Scientist: The target is a monooxygenase from Actinomycetes: MSAASFRVLLKMTVNPGMADGFIQAWAEHSSVVGEHPANRGHSLASSTEEDDVFYIVSDWTSEREFREFEDSPAHLEHRARLHPFRSSGSIAFLELVAEAPAAGAARSRA

The starting binder is: SFSEKEKELKLSQALAYYNIYEYLLNNPEAREEFKKKFIGGGPDGKRKYPKEEQDKVLAVYMKYFAEQAEELVLALIKDAQ

Predicted complex (target, then binder):
Amino acid sequence: MSAASFRVLLKMTVNPGMADGFIQAWAEHSSVVGEHPANRGHSLASSTEEDDVFYIVSDWTSEREFREFEDSPAHLEHRARLHPFRSSGSIAFLELVAEAPAAGAARSRA
Amino acid sequence: SFSEKEKELKLSQALAYYNIYEYLLNNPEAREEFKKKFIGGGPDGKRKYPKEEQDKVLAVYMKYFAEQAEELVLALIKDAQ
């Protein structure tokens, strides 16, 4: 299984009162992203500093494979399902250039 | 059966989907902005779909919004029976 080399970072402002709906919509359809063979991680986090601000991190084996997924009907549906709950956002496309393992972590890979 | 919190959330989501659907249906300027910003745009501002295909993609978005609103309402009605 190839390691992640490409990261997508989304910052999203969710409409007031709609955070729970946004989280549920993300969770109900997030498997479309996470089950993709090139995906190496897909997570949703709430900001601890800004109310109603969320970050989505999506890791991929390559930019090419992400761009193919980005253009797919499955991704279009995922975007459409999240759209009503958010007002603004920004996106960063990142190349992973270094990664240090957690010092105390013991991890088993099956 | 749904808890009261689950019912409240489903109703709130249904309203969110219905409101964007109705807004786009009734507002030509909103449809043009939606196509430009969310269908045609990309991270660098370049369009993801050619302009000639954007109306078809908009129809897909509006279909998803309407279907999601309907599915949530029907689930609430079925739960109440």

Colleague: All structures and effects on binding here are computed, not measured, and reflect how a structure prediction model judges the interface.

Scientist: What do K48R and Q68K do to the binder?

Colleague: They are predicted to be neutral, so the start remains the running best. Loop position 48 has no lasting target contact either way. On helix 3, Gln68 hydrogen-bonds to target Arg81, whereas Lys68 forms a salt bridge with target Glu28 but sits near Arg81's positive charge. Those effects may cancel.

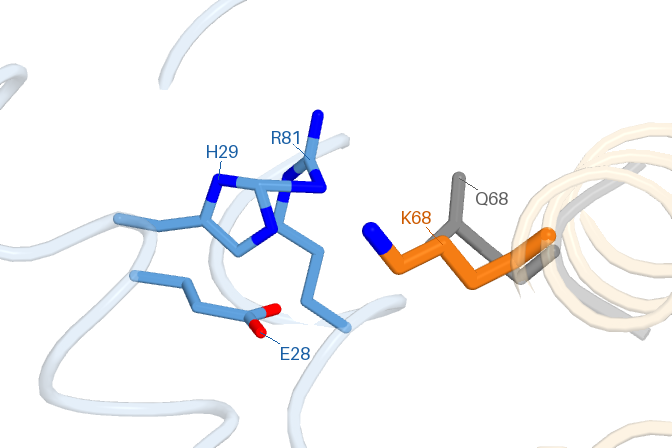
Q68K, with the old side chain gray, the new one orange, and target Glu28, His29 and Arg81 blue. Dashes in these pictures mark polar contacts in a single prediction; some don't hold up in repeat predictions, and the text doesn't count them.

Scientist: What about A16Y with F38T?

Colleague: The calculation disfavors them. Ala16 on helix 1 touches target Phe85, while Phe38 on helix 2 meets target His83 and Arg79. The variant cannot be placed reliably, so its contacts are unknown.

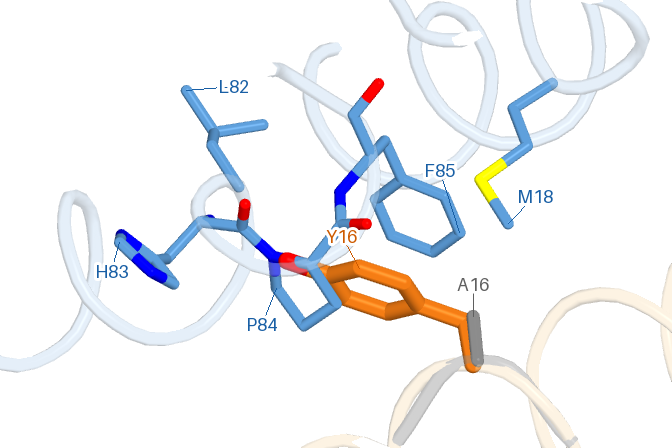
A16Y overlaid on the earlier pose, near target Met18, Pro84 and Phe85.

Scientist: And Y17A with Y64R?

Colleague: A predicted loss. Tyr17 on helix 1 lies against target Arg81, Pro84 and Phe85 and hydrogen-bonds to Arg81's backbone. Tyr64 on helix 3 covers target Glu77 and Ala80. Without both rings, the binder's placement is uncertain.

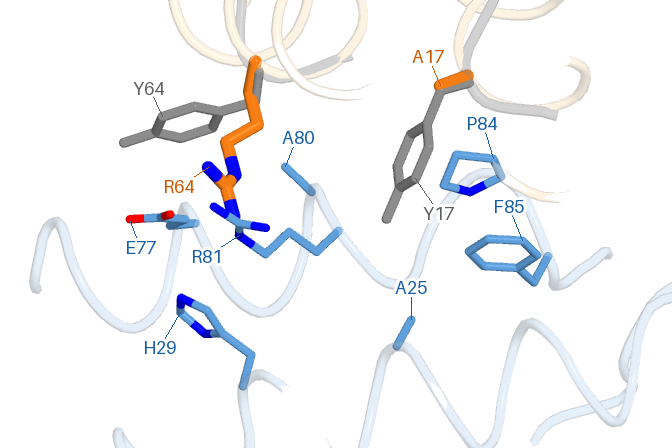
Y17A and Y64R overlaid on the earlier pose, near target Glu77, Ala80, Arg81 and Phe85.

Scientist: How do L9T and A16D fare?

Colleague: These helix 1 edits are expected to hurt. Leu9 rests on target Asp20 and Gln24, and the variant has no dependable pose. A charge beside target Phe85 may be costly, but the shorter side chain at binder position 9 could also matter.

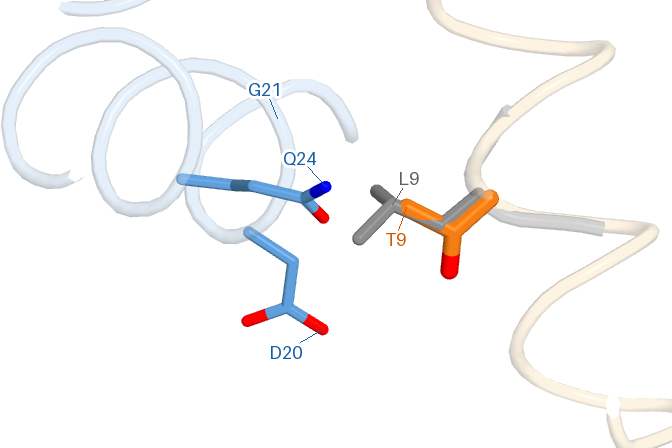
L9T overlaid on the earlier pose, near target Asp20, Gly21 and Gln24.

Scientist: What does K10L do alone?

Colleague: It is inferior by the score. Lys10 on helix 1 makes no consistent target contact, and the variant's position is unresolved, so contacts don't explain this.

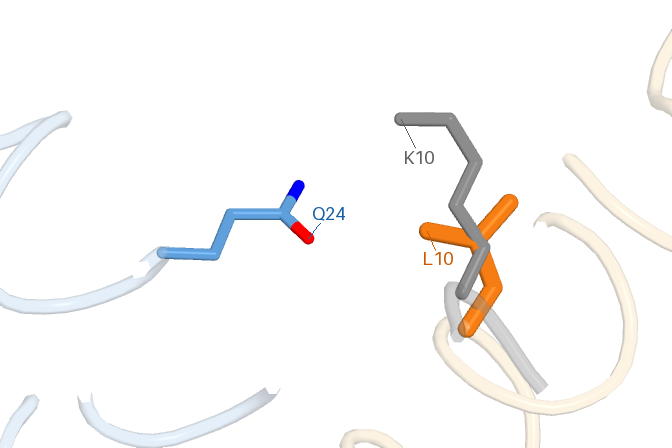
K10L near target Gln24.

Scientist: The next step pairs I20N with F34H.

Colleague: That is a predicted gain and becomes the running best. Asn20 on helix 1 still touches target Pro84, and His34 on helix 2 still touches target His83, which binder Tyr61 now reaches too. The helices may settle more snugly, but neither edit can be credited alone.

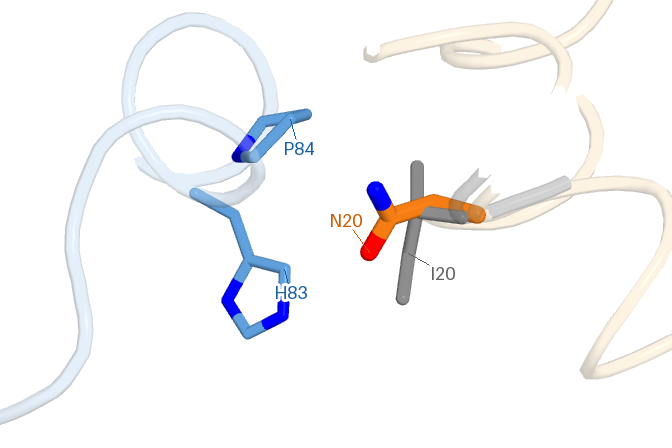
I20N beside target His83 and Pro84.

Scientist: What happens with D44E?

Colleague: The calculation favors it, and it is carried forward. In the binder's loop, Asp44 has no stable partner. Glu44 forms a salt bridge with target Arg86, touches target Gly89 and hydrogen-bonds to its backbone, probably because the extra methylene extends the carboxylate's reach. Binder Arg47 also trades its salt bridge with target Glu70 for a backbone hydrogen bond, meets target Asp71 and escapes the like charge of target Arg67.

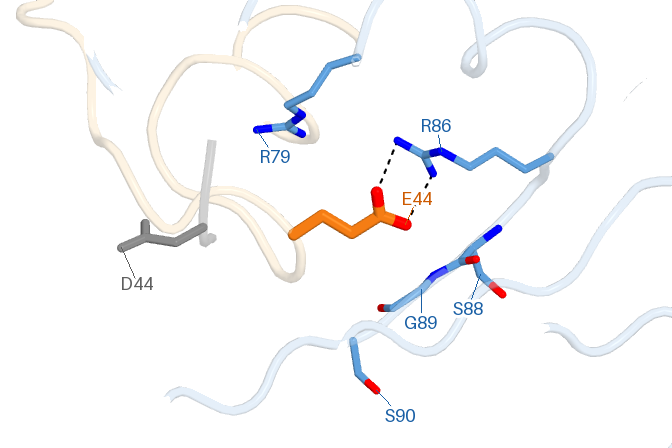
D44E, with the old binder overlaid on the new pose, near target Arg86 and Gly89.

Scientist: And N20E?

Colleague: It is predicted to be deleterious, so Asn20 stays. Glu20 keeps the contact with target Pro84 and adds a hydrogen bond to target His83. However, binder Tyr61 loses that histidine, and binder Arg47 loses target Glu70. The new bond may not repay those losses and the cost of partly burying a charge.

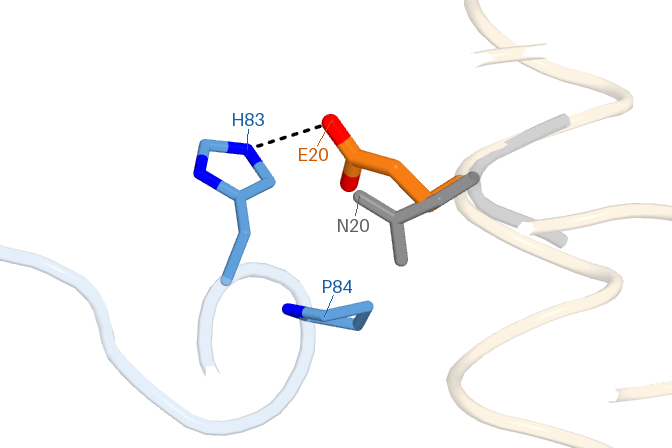
N20E beside target His83 and Pro84.

Scientist: What about H34F with F38Y?

Colleague: The pair is superior by the score, and both join the running best. Both helix 2 positions keep touching target His83. Tyr38's backbone hydrogen-bonds to target Arg79, as Phe38's does in the starting design, so that bond needs no hydroxyl. Binder Tyr64 gains a hydrogen bond to target Glu77, while the loop sheds some contact. Which edit helps is unclear.

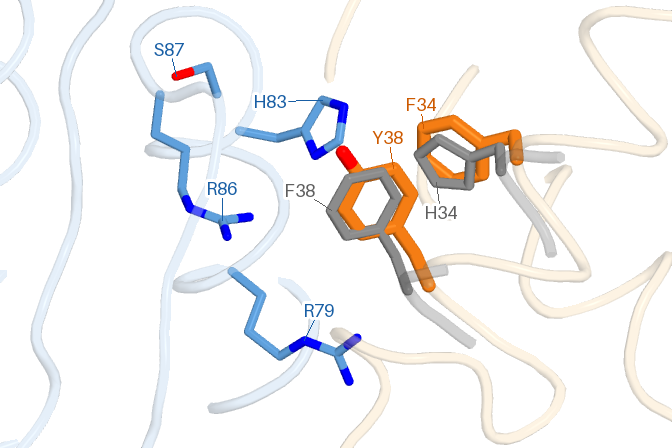
H34F and F38Y near target Arg79 and His83.

Scientist: How do Y17M and Y64N compare?

Colleague: They bring a large predicted loss, with no trustworthy placement. The edits remove both rings and the hydroxyls available for bonding to target Arg81 and Glu77. Flexible methionine may be a poor substitute for a flat ring against target Pro84 and Phe85, though that edit isn't isolated.

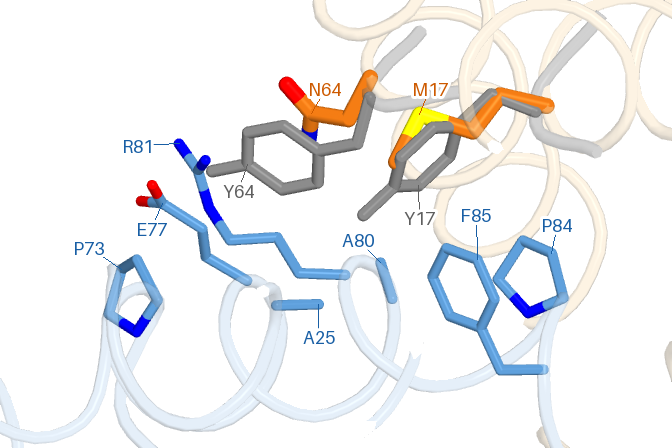
Y17M and Y64N overlaid on the earlier pose, near target Glu77, Arg81, Pro84 and Phe85.

Scientist: And Y38T with F65H?

Colleague: They are strongly disfavored by the calculation. Tyr38 meets target His83, and Phe65 on helix 3 covers target Ala80, His83 and Pro84. The variant's arrangement is uncertain, but smaller, more polar side chains plausibly cover this patch poorly.

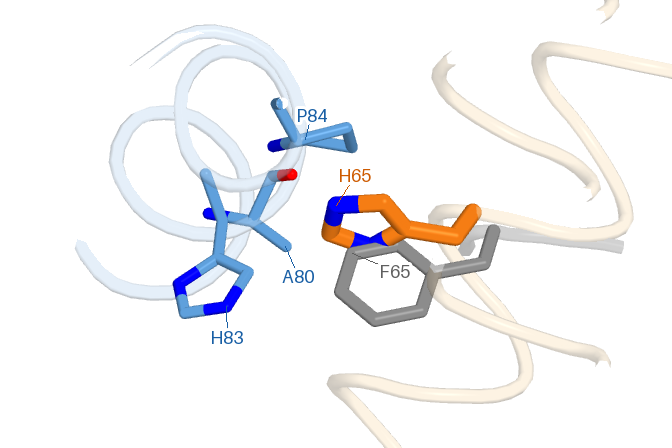
F65H overlaid on the earlier pose, near target Ala80, His83 and Pro84.

Scientist: What comes of R47Y with Y61E?

Colleague: They are expected to hurt badly, and no clear pose emerges. The loop gives up the charge that pairs with target Asp71. On helix 3, a carboxylate replaces the ring lying on nonpolar target Leu76 and Ala80. Either could be responsible.

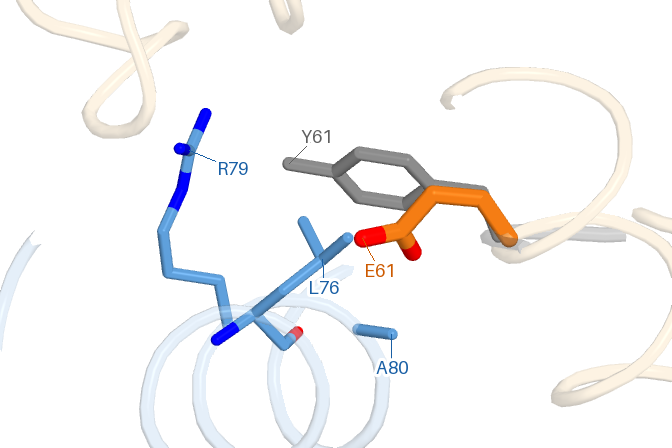
Y61E overlaid on the earlier pose, near target Leu76, Arg79 and Ala80.

Scientist: What does Y38L do by itself?

Colleague: It is inferior by the score, so Tyr38 stays. Leu38 only grazes target Arg79 and His83, the backbone hydrogen bond disappears, and the binder's loop loses some packing. This suggests that the site needs a ring's shape as well as hydrophobicity.

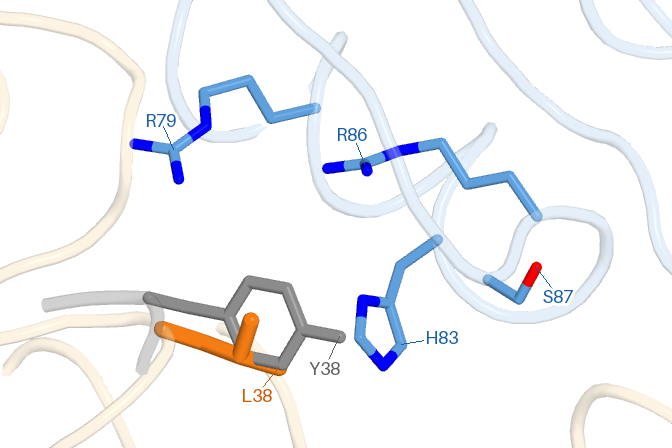
Y38L near target Arg79 and His83.

Scientist: The next step combines K46S and Y64V.

Colleague: That is a large predicted gain, and both are carried forward. In the loop, Lys46 lies on target Ile91 and Phe93, whereas Ser46 just brushes Ile91. Val64 loses tyrosine's hydrogen bond but still touches target Glu77 and Ala80 and adds Arg81, against which binder Gln68 now also rests. Less bulk may let helix 3 seat better, although the serine could contribute too.

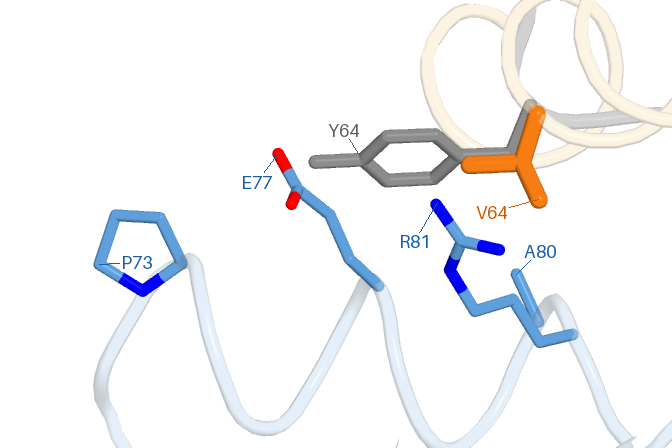
Y64V near target Glu77, Ala80 and Arg81.

Scientist: What about P43Q with R47K?

Colleague: These loop edits are about level by the score and aren't kept. Gln43 has less contact with target Gly89 than proline does. Lys47 preserves the salt bridge to target Asp71 and the backbone bond to target Arg79, adding another to target Glu70. Either positive side chain seems to serve.

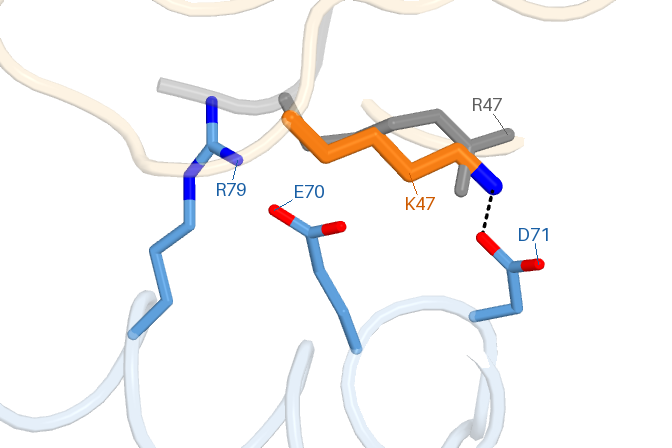
R47K near target Glu70, Asp71 and Arg79.

Scientist: And L9V with A16P?

Colleague: No clear change is predicted, so the running best stands. Val9 retains leucine's contacts with target Asp20 and Gln24. Pro16 sits against target Met18, Pro84 and Phe85, which Ala16 only skims in the running best. Proline's tendency to strain a helix may offset that packing.

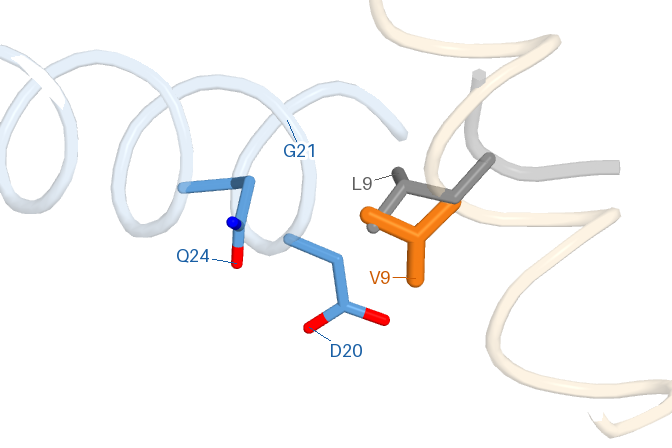
L9V near target Asp20, Gly21 and Gln24.

Scientist: How does L9N fare?

Colleague: It is predicted to be neutral, and Leu9 stays. Asn9 hardly reaches target Asp20 and Gln24, but binder Lys5 and Lys10 gain salt bridges to target Asp20 and Glu28, respectively. These may compensate for the lost packing.

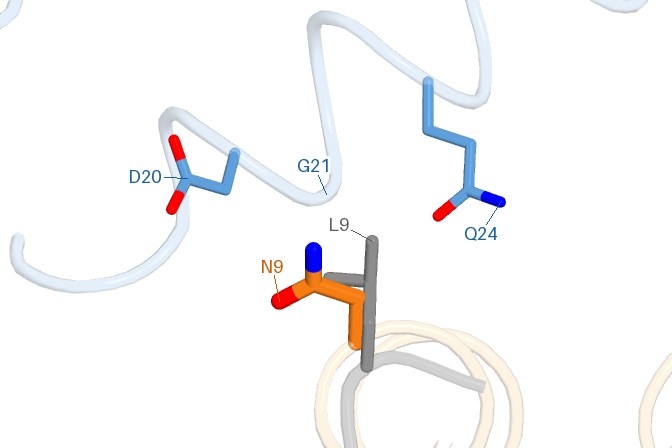
L9N near target Asp20, Gly21 and Gln24.

Scientist: What about V57W with F65N?

Colleague: The calculation strongly disfavors this helix 3 pair. Trp57 touches target Leu76, as valine does. Asn65 hydrogen-bonds to the backbone of target Ala80 but gives up phenylalanine's packing against target His83 and Pro84. Losing that ring is the likelier cause, though tryptophan's bulk may contribute.

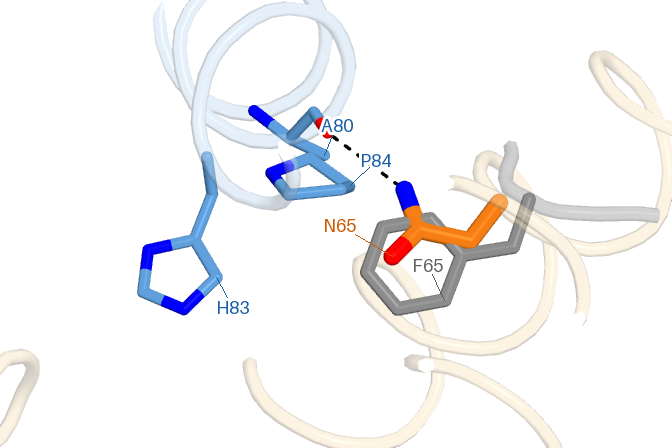
F65N near target Ala80, His83 and Pro84.

Scientist: Which design ranks highest overall?

Colleague: The one carrying I20N, F38Y, D44E, K46S and Y64V, with position 34 back to phenylalanine. It is far superior to the start by the score: SFSEKEKELKLSQALAYYNNYEYLLNNPEAREEFKKKYIGGGPEGSRKYPKEEQDKVLAVYMKVFAEQAEELVLALIKDAQ

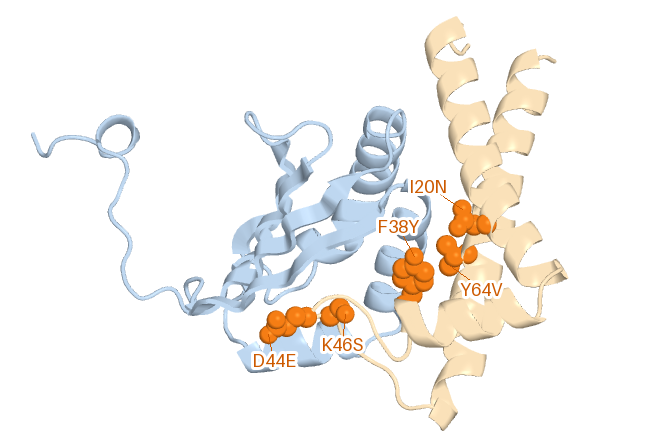
The final complex, with the target pale blue, the binder pale orange and side chains that differ from the start as orange spheres.

Scientist: So what does this target want from a binder?

Colleague: The predictions favor aromatic cover over the target's helical stretch from Leu76 to Phe85, supplied by binder Tyr17, Phe34, Tyr38, Tyr61 and Phe65. The case for a ring is most direct at position 38, since the others change only in pairs. Beside those rings, the favored design has compact Val64, which arrives together with Ser46, and uncharged Asn20 against target Pro84.

In the binder's loop, the predictions favor glutamate over aspartate at 44, although its contacts don't persist in the final model, and accept arginine or lysine at 47 facing target Asp71. Binder position 9 is fairly tolerant.

They argue against glutamate at binder position 20, leucine at 10 or 38 and, less certainly, tyrosine or aspartate at 16. Every pair that replaces Tyr17, Tyr61 or Phe65 is expected to hurt, even where a new hydrogen bond appears.